# Designing a minibinder against a Paraburkholderia BON domain-containing protein

The target is a BON domain-containing protein from Paraburkholderia, possibly just one domain of it.

Target sequence: MLASDVRRALVRTPGLNSMNIQVRVRGGIVTLTGSVPQHSQIARAGNAARSVRGVRAVTNRLTLRTGPGGAR

Starting binder: SAAEREKRFILDIMLEMLGRRLGPQYAERGREFLAKNGMTKEAGLAYLRLVRNDKALSPEQRENLSMAIDFLREQIDMVEAEAAQ

The structures and binding effects described here may be plausible, but all are computed and none is measured.

## Helix 1 and its neighbours on helix 4

The first step applies Ile13Trp/Arg21Glu/Leu65Ser/Phe71Tyr to the starting binder, the initial template. Binder Ile13 rests against target Ser4, Arg7, Arg8 and Val11, while binder Arg21, Phe71 and, marginally, Leu65 meet the region around target Met19. Computed binding goes down, and no reliable complex emerges. Tryptophan may crowd the target helix, though any of the edits could be responsible.

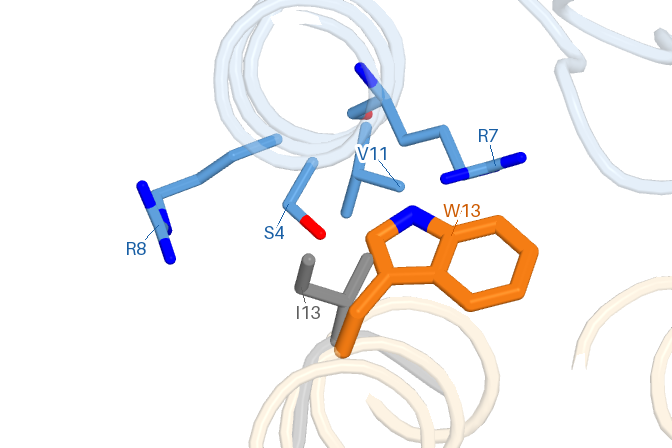
Ile13Trp overlaid on the template's pose, with the old side chain gray, the new one orange, and target Ser4, Arg7, Arg8 and Val11 blue. Here and below, any dashes link polar atoms that lie close in one sampled model; only those that persist from model to model count as bonds in the text.

Next comes Glu16Asp/Arg21Phe/Glu63Tyr/Gln75Leu. Binder Glu16 and Glu63 form salt bridges to target Arg12 and Arg65, binder Arg21 contacts target Asn17 and Met19, and binder Gln75 hydrogen-bonds to target Arg7. The set is predicted to weaken binding. Its placement is uncertain, but shortening or removing polar partners plausibly suits this arginine-rich surface poorly.

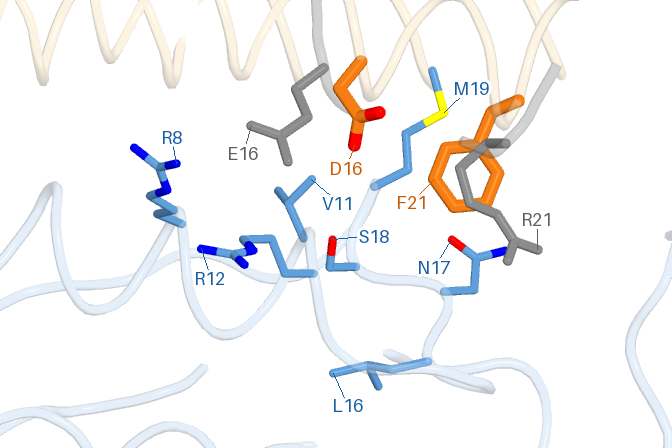
Arg21Phe and Glu16Asp, with target Val11, Arg12, Asn17 and Met19.

Phe9Trp/Met17Trp enlarges two helix 1 residues. Binder Phe9 lies on target Met1 and Ser4, and binder Met17 on target Val11 and Met19. Predicted binding goes down, with no trustworthy pose to inspect. One or both indole rings may be too large for the available space.

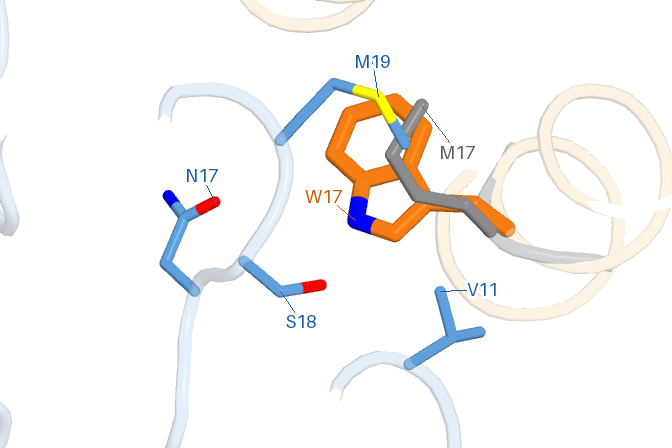
Met17Trp beside target Val11, Asn17, Ser18 and Met19.

Met17Leu alone changes that same contact with target Val11 and Met19. It is predicted to weaken binding, and the binder cannot be placed with confidence. Leucine is also hydrophobic and similar in size, so shape probably matters: methionine's flexible, unbranched chain may fit where a branched one cannot.

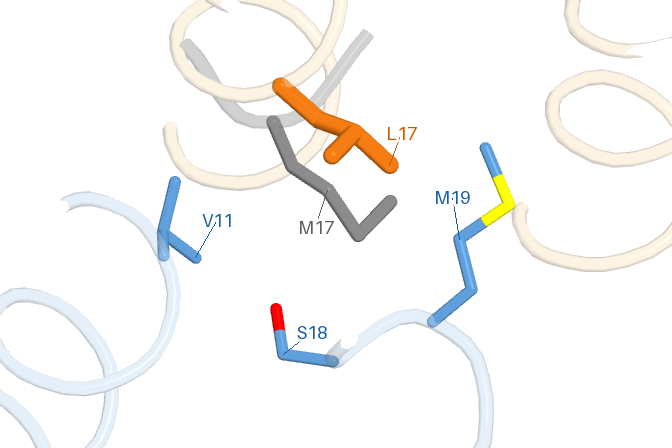
Met17Leu with target Val11, Ser18 and Met19.

Phe9Tyr adds a hydroxyl to the ring lying against target Met1 and Ser4. Computed binding goes up sharply, and this variant becomes the template. Binder Tyr9 contacts target Ser4 and Arg8 and hydrogen-bonds to target Asp5 and Arg8. Elsewhere, binder Glu74 gains a salt bridge to target Arg24. A ring with a polar tip likely suits this charged stretch of helix better than a plain one.

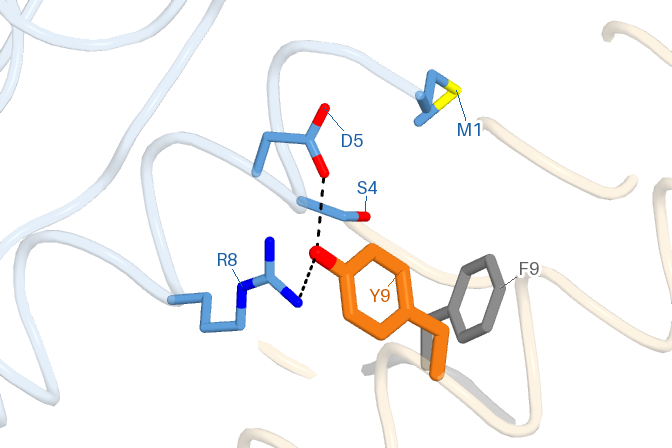
Phe9Tyr among target Met1, Ser4, Asp5 and Arg8.

Tyr9Glu/Arg20Lys/Met67Gln/Glu74Lys replaces that tyrosine along with binder Arg20 (on target Val11 and Arg12), Met67 (on target Asn20) and Glu74 (bonded to target Gln22 and Arg24). The combination is predicted to weaken binding greatly. The binder shifts, and its Glu9 reaches only target Ser4, while its Lys74 just grazes target Gln22. Losing the ring is a likely contributor, though it is not isolated here.

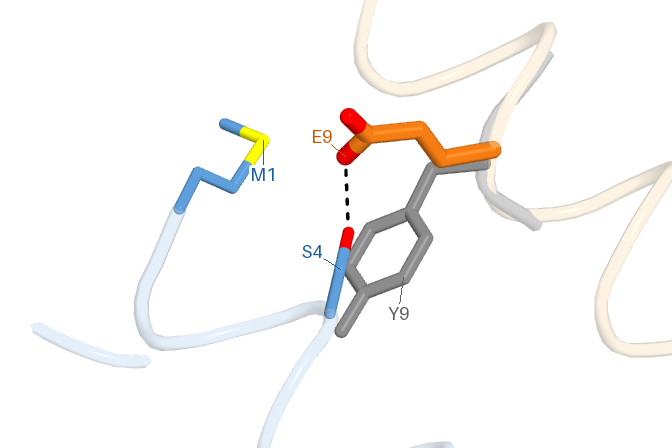
Tyr9Glu near target Met1 and Ser4, with the old binder overlaid on the new pose.

The next step is Ile13Trp/Glu16Ile/Ala68Ile/Gln75Tyr. Binder Ile13 sits on target Ser4, Arg7 and Arg8, and binder Glu16 on target Val11 and Arg12. Binder Ala68 and Gln75 only brush target Met19 and Arg7, respectively. Computed binding goes far down, leaving no dependable pose. Extra bulk at several positions may hold the two surfaces apart.

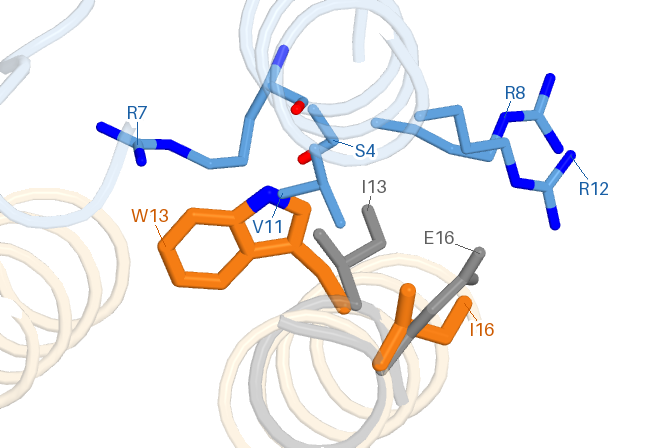
Ile13Trp and Glu16Ile overlaid on the template's pose, with target Ser4, Arg7, Arg8, Val11 and Arg12.

Tyr9Phe/Ile13Val removes the hydroxyl from the residue bonded to target Asp5 and Arg8, and trims its neighbour on target Ser4, Arg7 and Arg8. These small deletions are predicted to weaken binding substantially, and the new contacts are uncertain. Undoing the tyrosine gain could explain much of the loss, so valine's own effect is unknown.

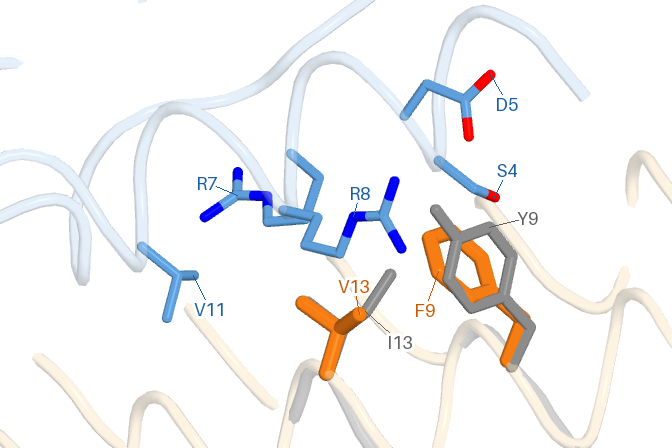
Tyr9Phe and Ile13Val overlaid on the template's pose, with target Ser4, Asp5, Arg7, Arg8 and Val11.

## Helix 4 along the target's loop and strand

Glu74Gly deletes a side chain that hydrogen-bonds to target Gln22 and pairs with target Arg24. Computed binding goes down. Binder Gly74 hardly reaches target Gln22, and the whole binder shifts. The cost may come from having no side chain against the strand, or from glycine's tendency to loosen a helix, so it need not reflect the lost charge.

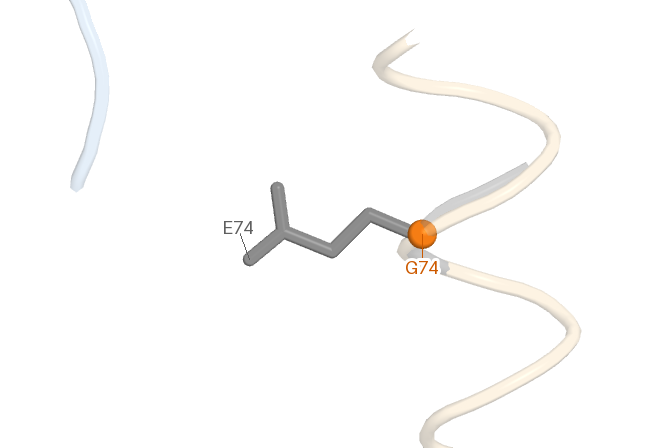
Glu74Gly, with the old binder overlaid on the new pose and no target residue near enough to draw.

Met17Val/Leu18Met/Asn64Gln/Met67His involves both helices. Binder Met17, Asn64 and, faintly, Leu18 touch target Met19, while binder Asn64 and Met67 engage target Asn20. The result is a large drop in predicted binding, without a credible complex. Given the earlier leucine result, the short, branched Val17 is a reasonable suspect.

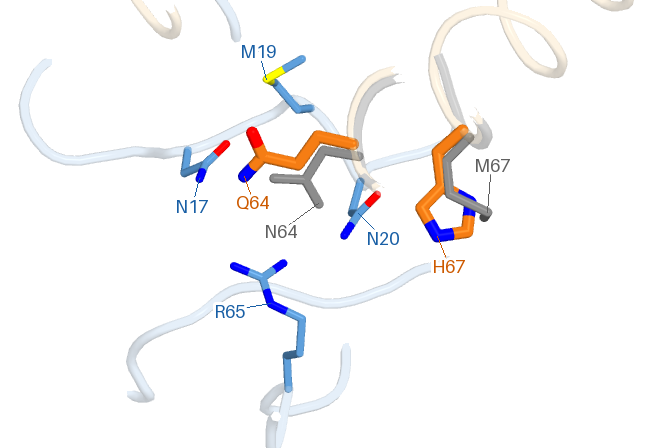
Asn64Gln and Met67His overlaid on the template's pose, with target Asn17, Met19, Asn20 and Arg65.

Glu16Asp/Met67Ser shortens one side chain that meets target Val11 and Arg12 and another that covers target Asn20. Together they are predicted to weaken binding severely. No clear pose results, but reduced reach on both helices could matter, as could the lower helix propensity of aspartate and serine.

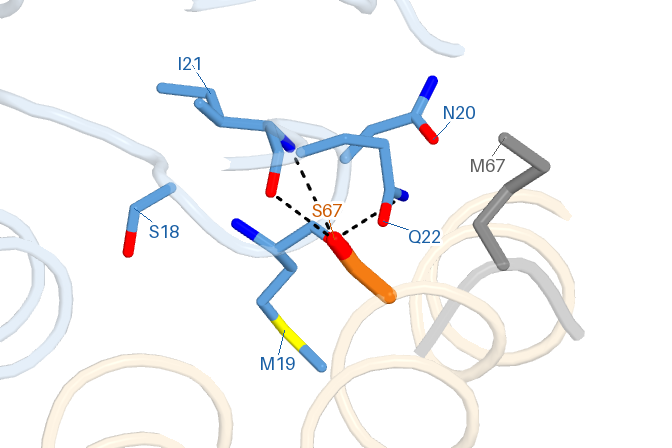
Met67Ser with the target segment from Ser18 to Gln22.

In Arg20Tyr/Phe71Glu, the outgoing arginine lies against target Val11 and Arg12, and the phenylalanine against target Asn20, Ile21 and Gln22. Computed binding goes down steeply, and the binder's position is unresolved. Partly burying a carboxylate against the strand may be costly, although the tyrosine could also contribute.

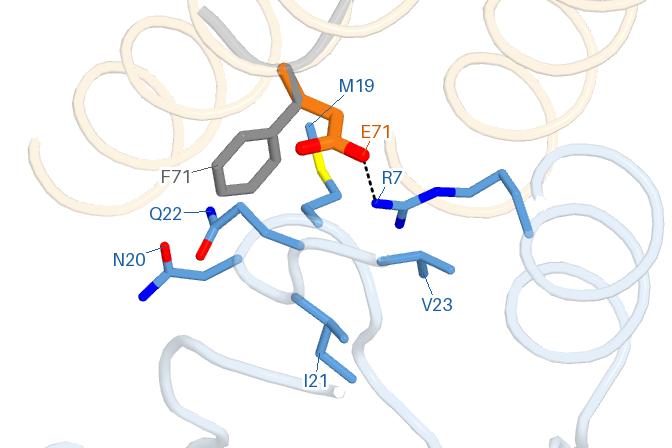
Phe71Glu with target Arg7 and the segment from Met19 to Val23.

Met17Ile/Glu60Gln alters the methionine on target Val11 and Met19 and neutralizes a glutamate paired with target Arg65. This pair is predicted to weaken binding greatly, with no reliable geometry. Branching at binder position 17 is again a plausible cause, but its effect cannot be separated from the removed charge.

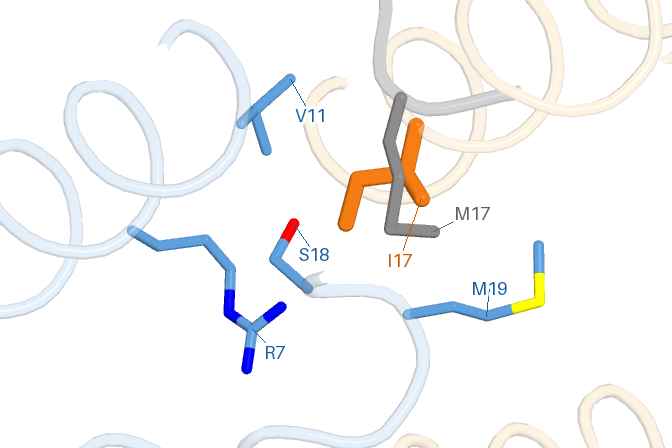
Met17Ile near target Arg7, Val11, Ser18 and Met19.

Asn64Gln/Phe71Leu lengthens the amide that touches target Met19 and bonds to target Asn20, and replaces the ring on target Asn20, Ile21 and Gln22. The step is predicted to strengthen binding, and both edits enter the template. Binder Gln64 keeps only the target Met19 contact, while binder Leu71 settles against target Arg7, Ile21 and Gln22. Binder Gln75 also gains a hydrogen bond to target Arg7. A smaller residue at 71 may let helix 4 seat better, though neither edit is tested alone.

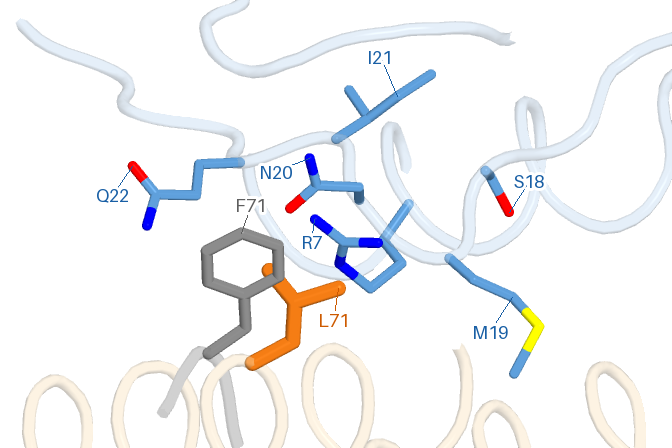
Phe71Leu with target Arg7, Asn20, Ile21 and Gln22.

Leu71Asn puts a similarly sized polar group in place of the leucine touching target Arg7, Ile21 and Gln22. Computed binding is essentially unchanged, so the template keeps leucine. Binder Asn71 hydrogen-bonds to the backbone of target Met19 and Ile21, and to target Gln22. These bonds probably just repay the lost hydrophobic contact and the cost of stripping water from an amide.

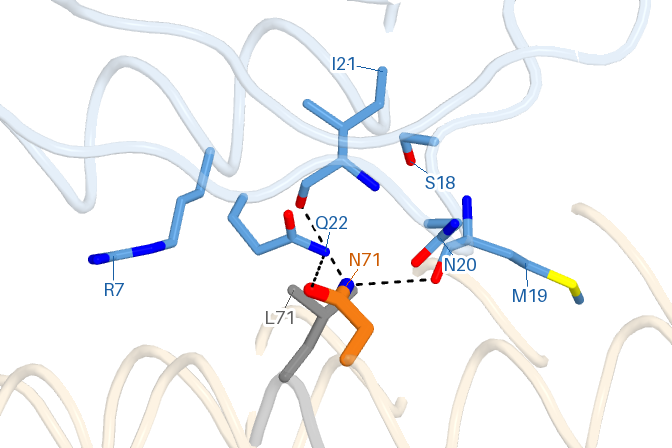
Leu71Asn with target Arg7, Met19, Asn20, Ile21 and Gln22.

Gln64Asn/Met67His/Leu71Asn/Glu74Lys runs along one face of helix 4. Binder Gln64 touches target Met19, binder Met67 covers target Asn20 and Arg65, and binder Leu71 and Glu74 both meet target Gln22. Computed binding goes up, and the whole set is carried forward.

Binder Asn64 now hydrogen-bonds to target Asn17 and Arg65, and binder His67 adds a bond to that same arginine. Binder Asn71 again engages the target backbone, and binder Lys74 leans on target Gln22. Since Leu71Asn alone makes little difference, the gain likely needs the other edits, perhaps through this wider polar network.

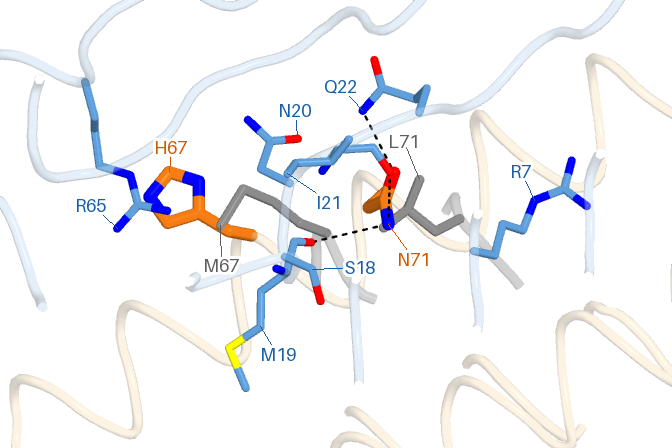
Leu71Asn and Met67His with target Met19, Asn20, Ile21, Gln22 and Arg65.

## Polar contacts on both helices

Glu16Tyr/Arg21Gln/His67Arg/Glu82Ser replaces the glutamates paired with target Arg12 and Arg24, the arginine touching target Asn17, Met19 and Arg72, and the histidine bonded to target Arg65. It is predicted to weaken binding markedly. Both salt bridges disappear, binder Gln21 retains only target Met19, and binder Arg67 sits close to target Arg65. Lost charge pairs and added repulsion may outweigh the new arginine's bond to the backbone of target Gly67.

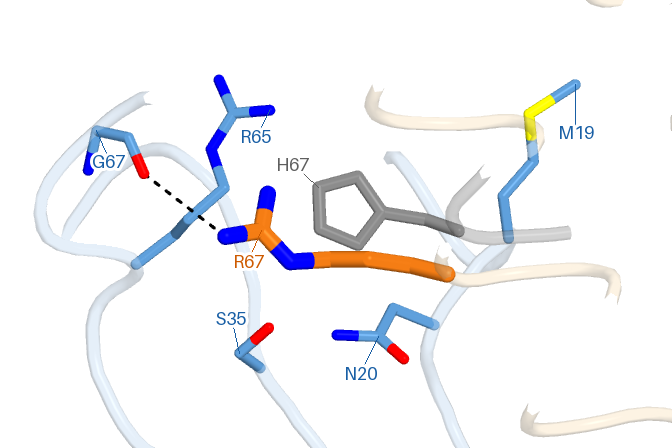
His67Arg near target Asn20, Ser35, Arg65 and Gly67.

Glu16Gln removes the charge from the residue that contacts target Val11 and pairs with target Arg12. Predicted binding holds about level, and the template retains glutamate. Binder Gln16 only skims target Arg8 and Val11, but binder Arg20 gains hydrogen bonds to the backbone of target Val11 and Arg12. The salt bridge seems dispensable, perhaps because this neighbour compensates.

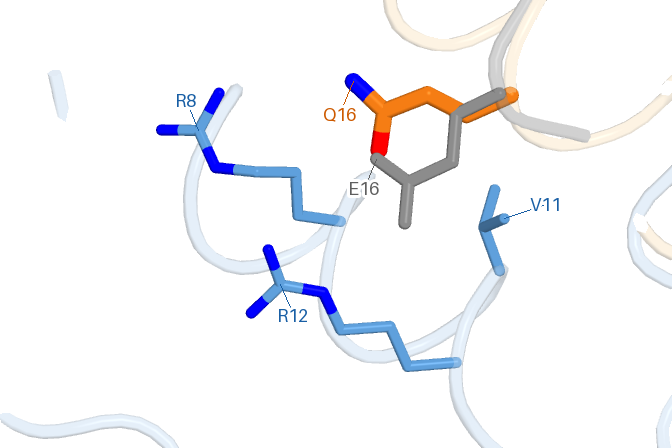
Glu16Gln with target Arg8, Val11 and Arg12.

Asn64Glu/Asn71Trp exchanges the amide bonded to target Asn17 and Arg65 and the one bonded to target Met19, Ile21 and Gln22. Computed binding goes down by a wide margin. Binder Glu64 makes only glancing contact, while binder Trp71 lies on target Met19 and keeps a backbone bond to target Ile21. The larger side chains probably cannot reproduce the compact asparagine network.

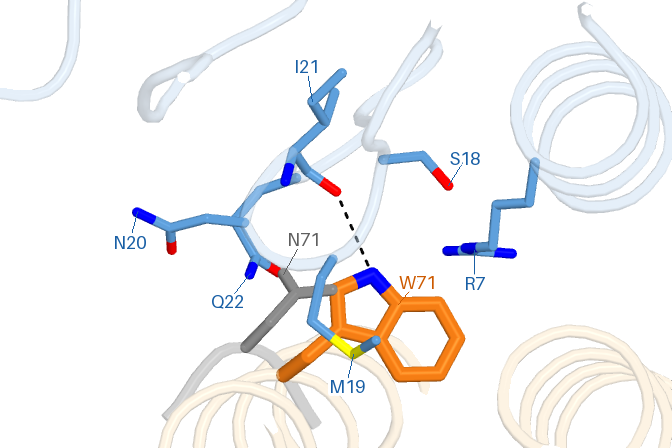
Asn71Trp with target Arg7 and the segment from Ser18 to Gln22.

## The whole interface

The best design overall carries Phe9Tyr/Met67His/Phe71Asn/Glu74Lys relative to the start, and is predicted to bind far more strongly.

Final binder: SAAEREKRYILDIMLEMLGRRLGPQYAERGREFLAKNGMTKEAGLAYLRLVRNDKALSPEQRENLSHAIDNLRKQIDMVEAEAAQ

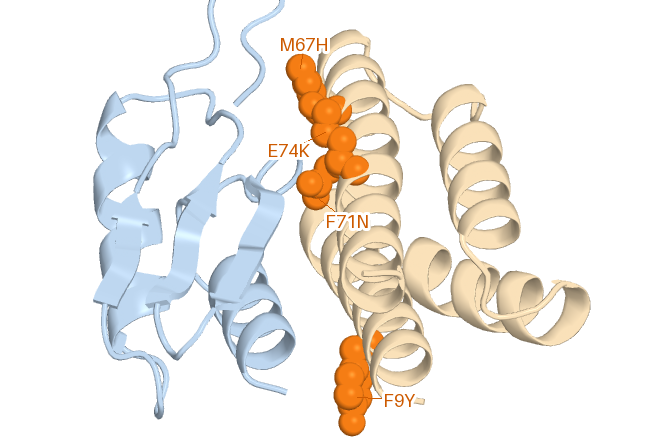
The final complex, with the target pale blue, the binder pale orange and side chains that differ from the start as orange spheres.

On binder helix 1, the predictions favor tyrosine at 9 and methionine at 17, both supported by single edits. The tyrosine lies against the target helix near Ser4, although its hydrogen bonds do not persist in the final model and may not fully explain its advantage. The methionine spans target Val11 and Met19, where even leucine is a poorer substitute. Binder Ile13 is worth keeping between them, though its replacements appear only in combinations. Position 16 accepts either glutamate or glutamine.

On helix 4, the predictions favor modestly sized hydrogen-bonding residues, with binder Asn64, His67 and Asn71 together facing target Asn17 through Gln22 and target Arg65. Leucine also serves at 71. Position 74 appears to need a side chain, but not necessarily an acidic one.

The clearest things to avoid are leucine at 17, glycine at 74 and loss of the hydroxyl at 9. Combined edits also argue, less firmly, against other branched or bulky residues at 17, tryptophan at 13 or 71, acids at 64 or 71, and an arginine at 67 beside target Arg65.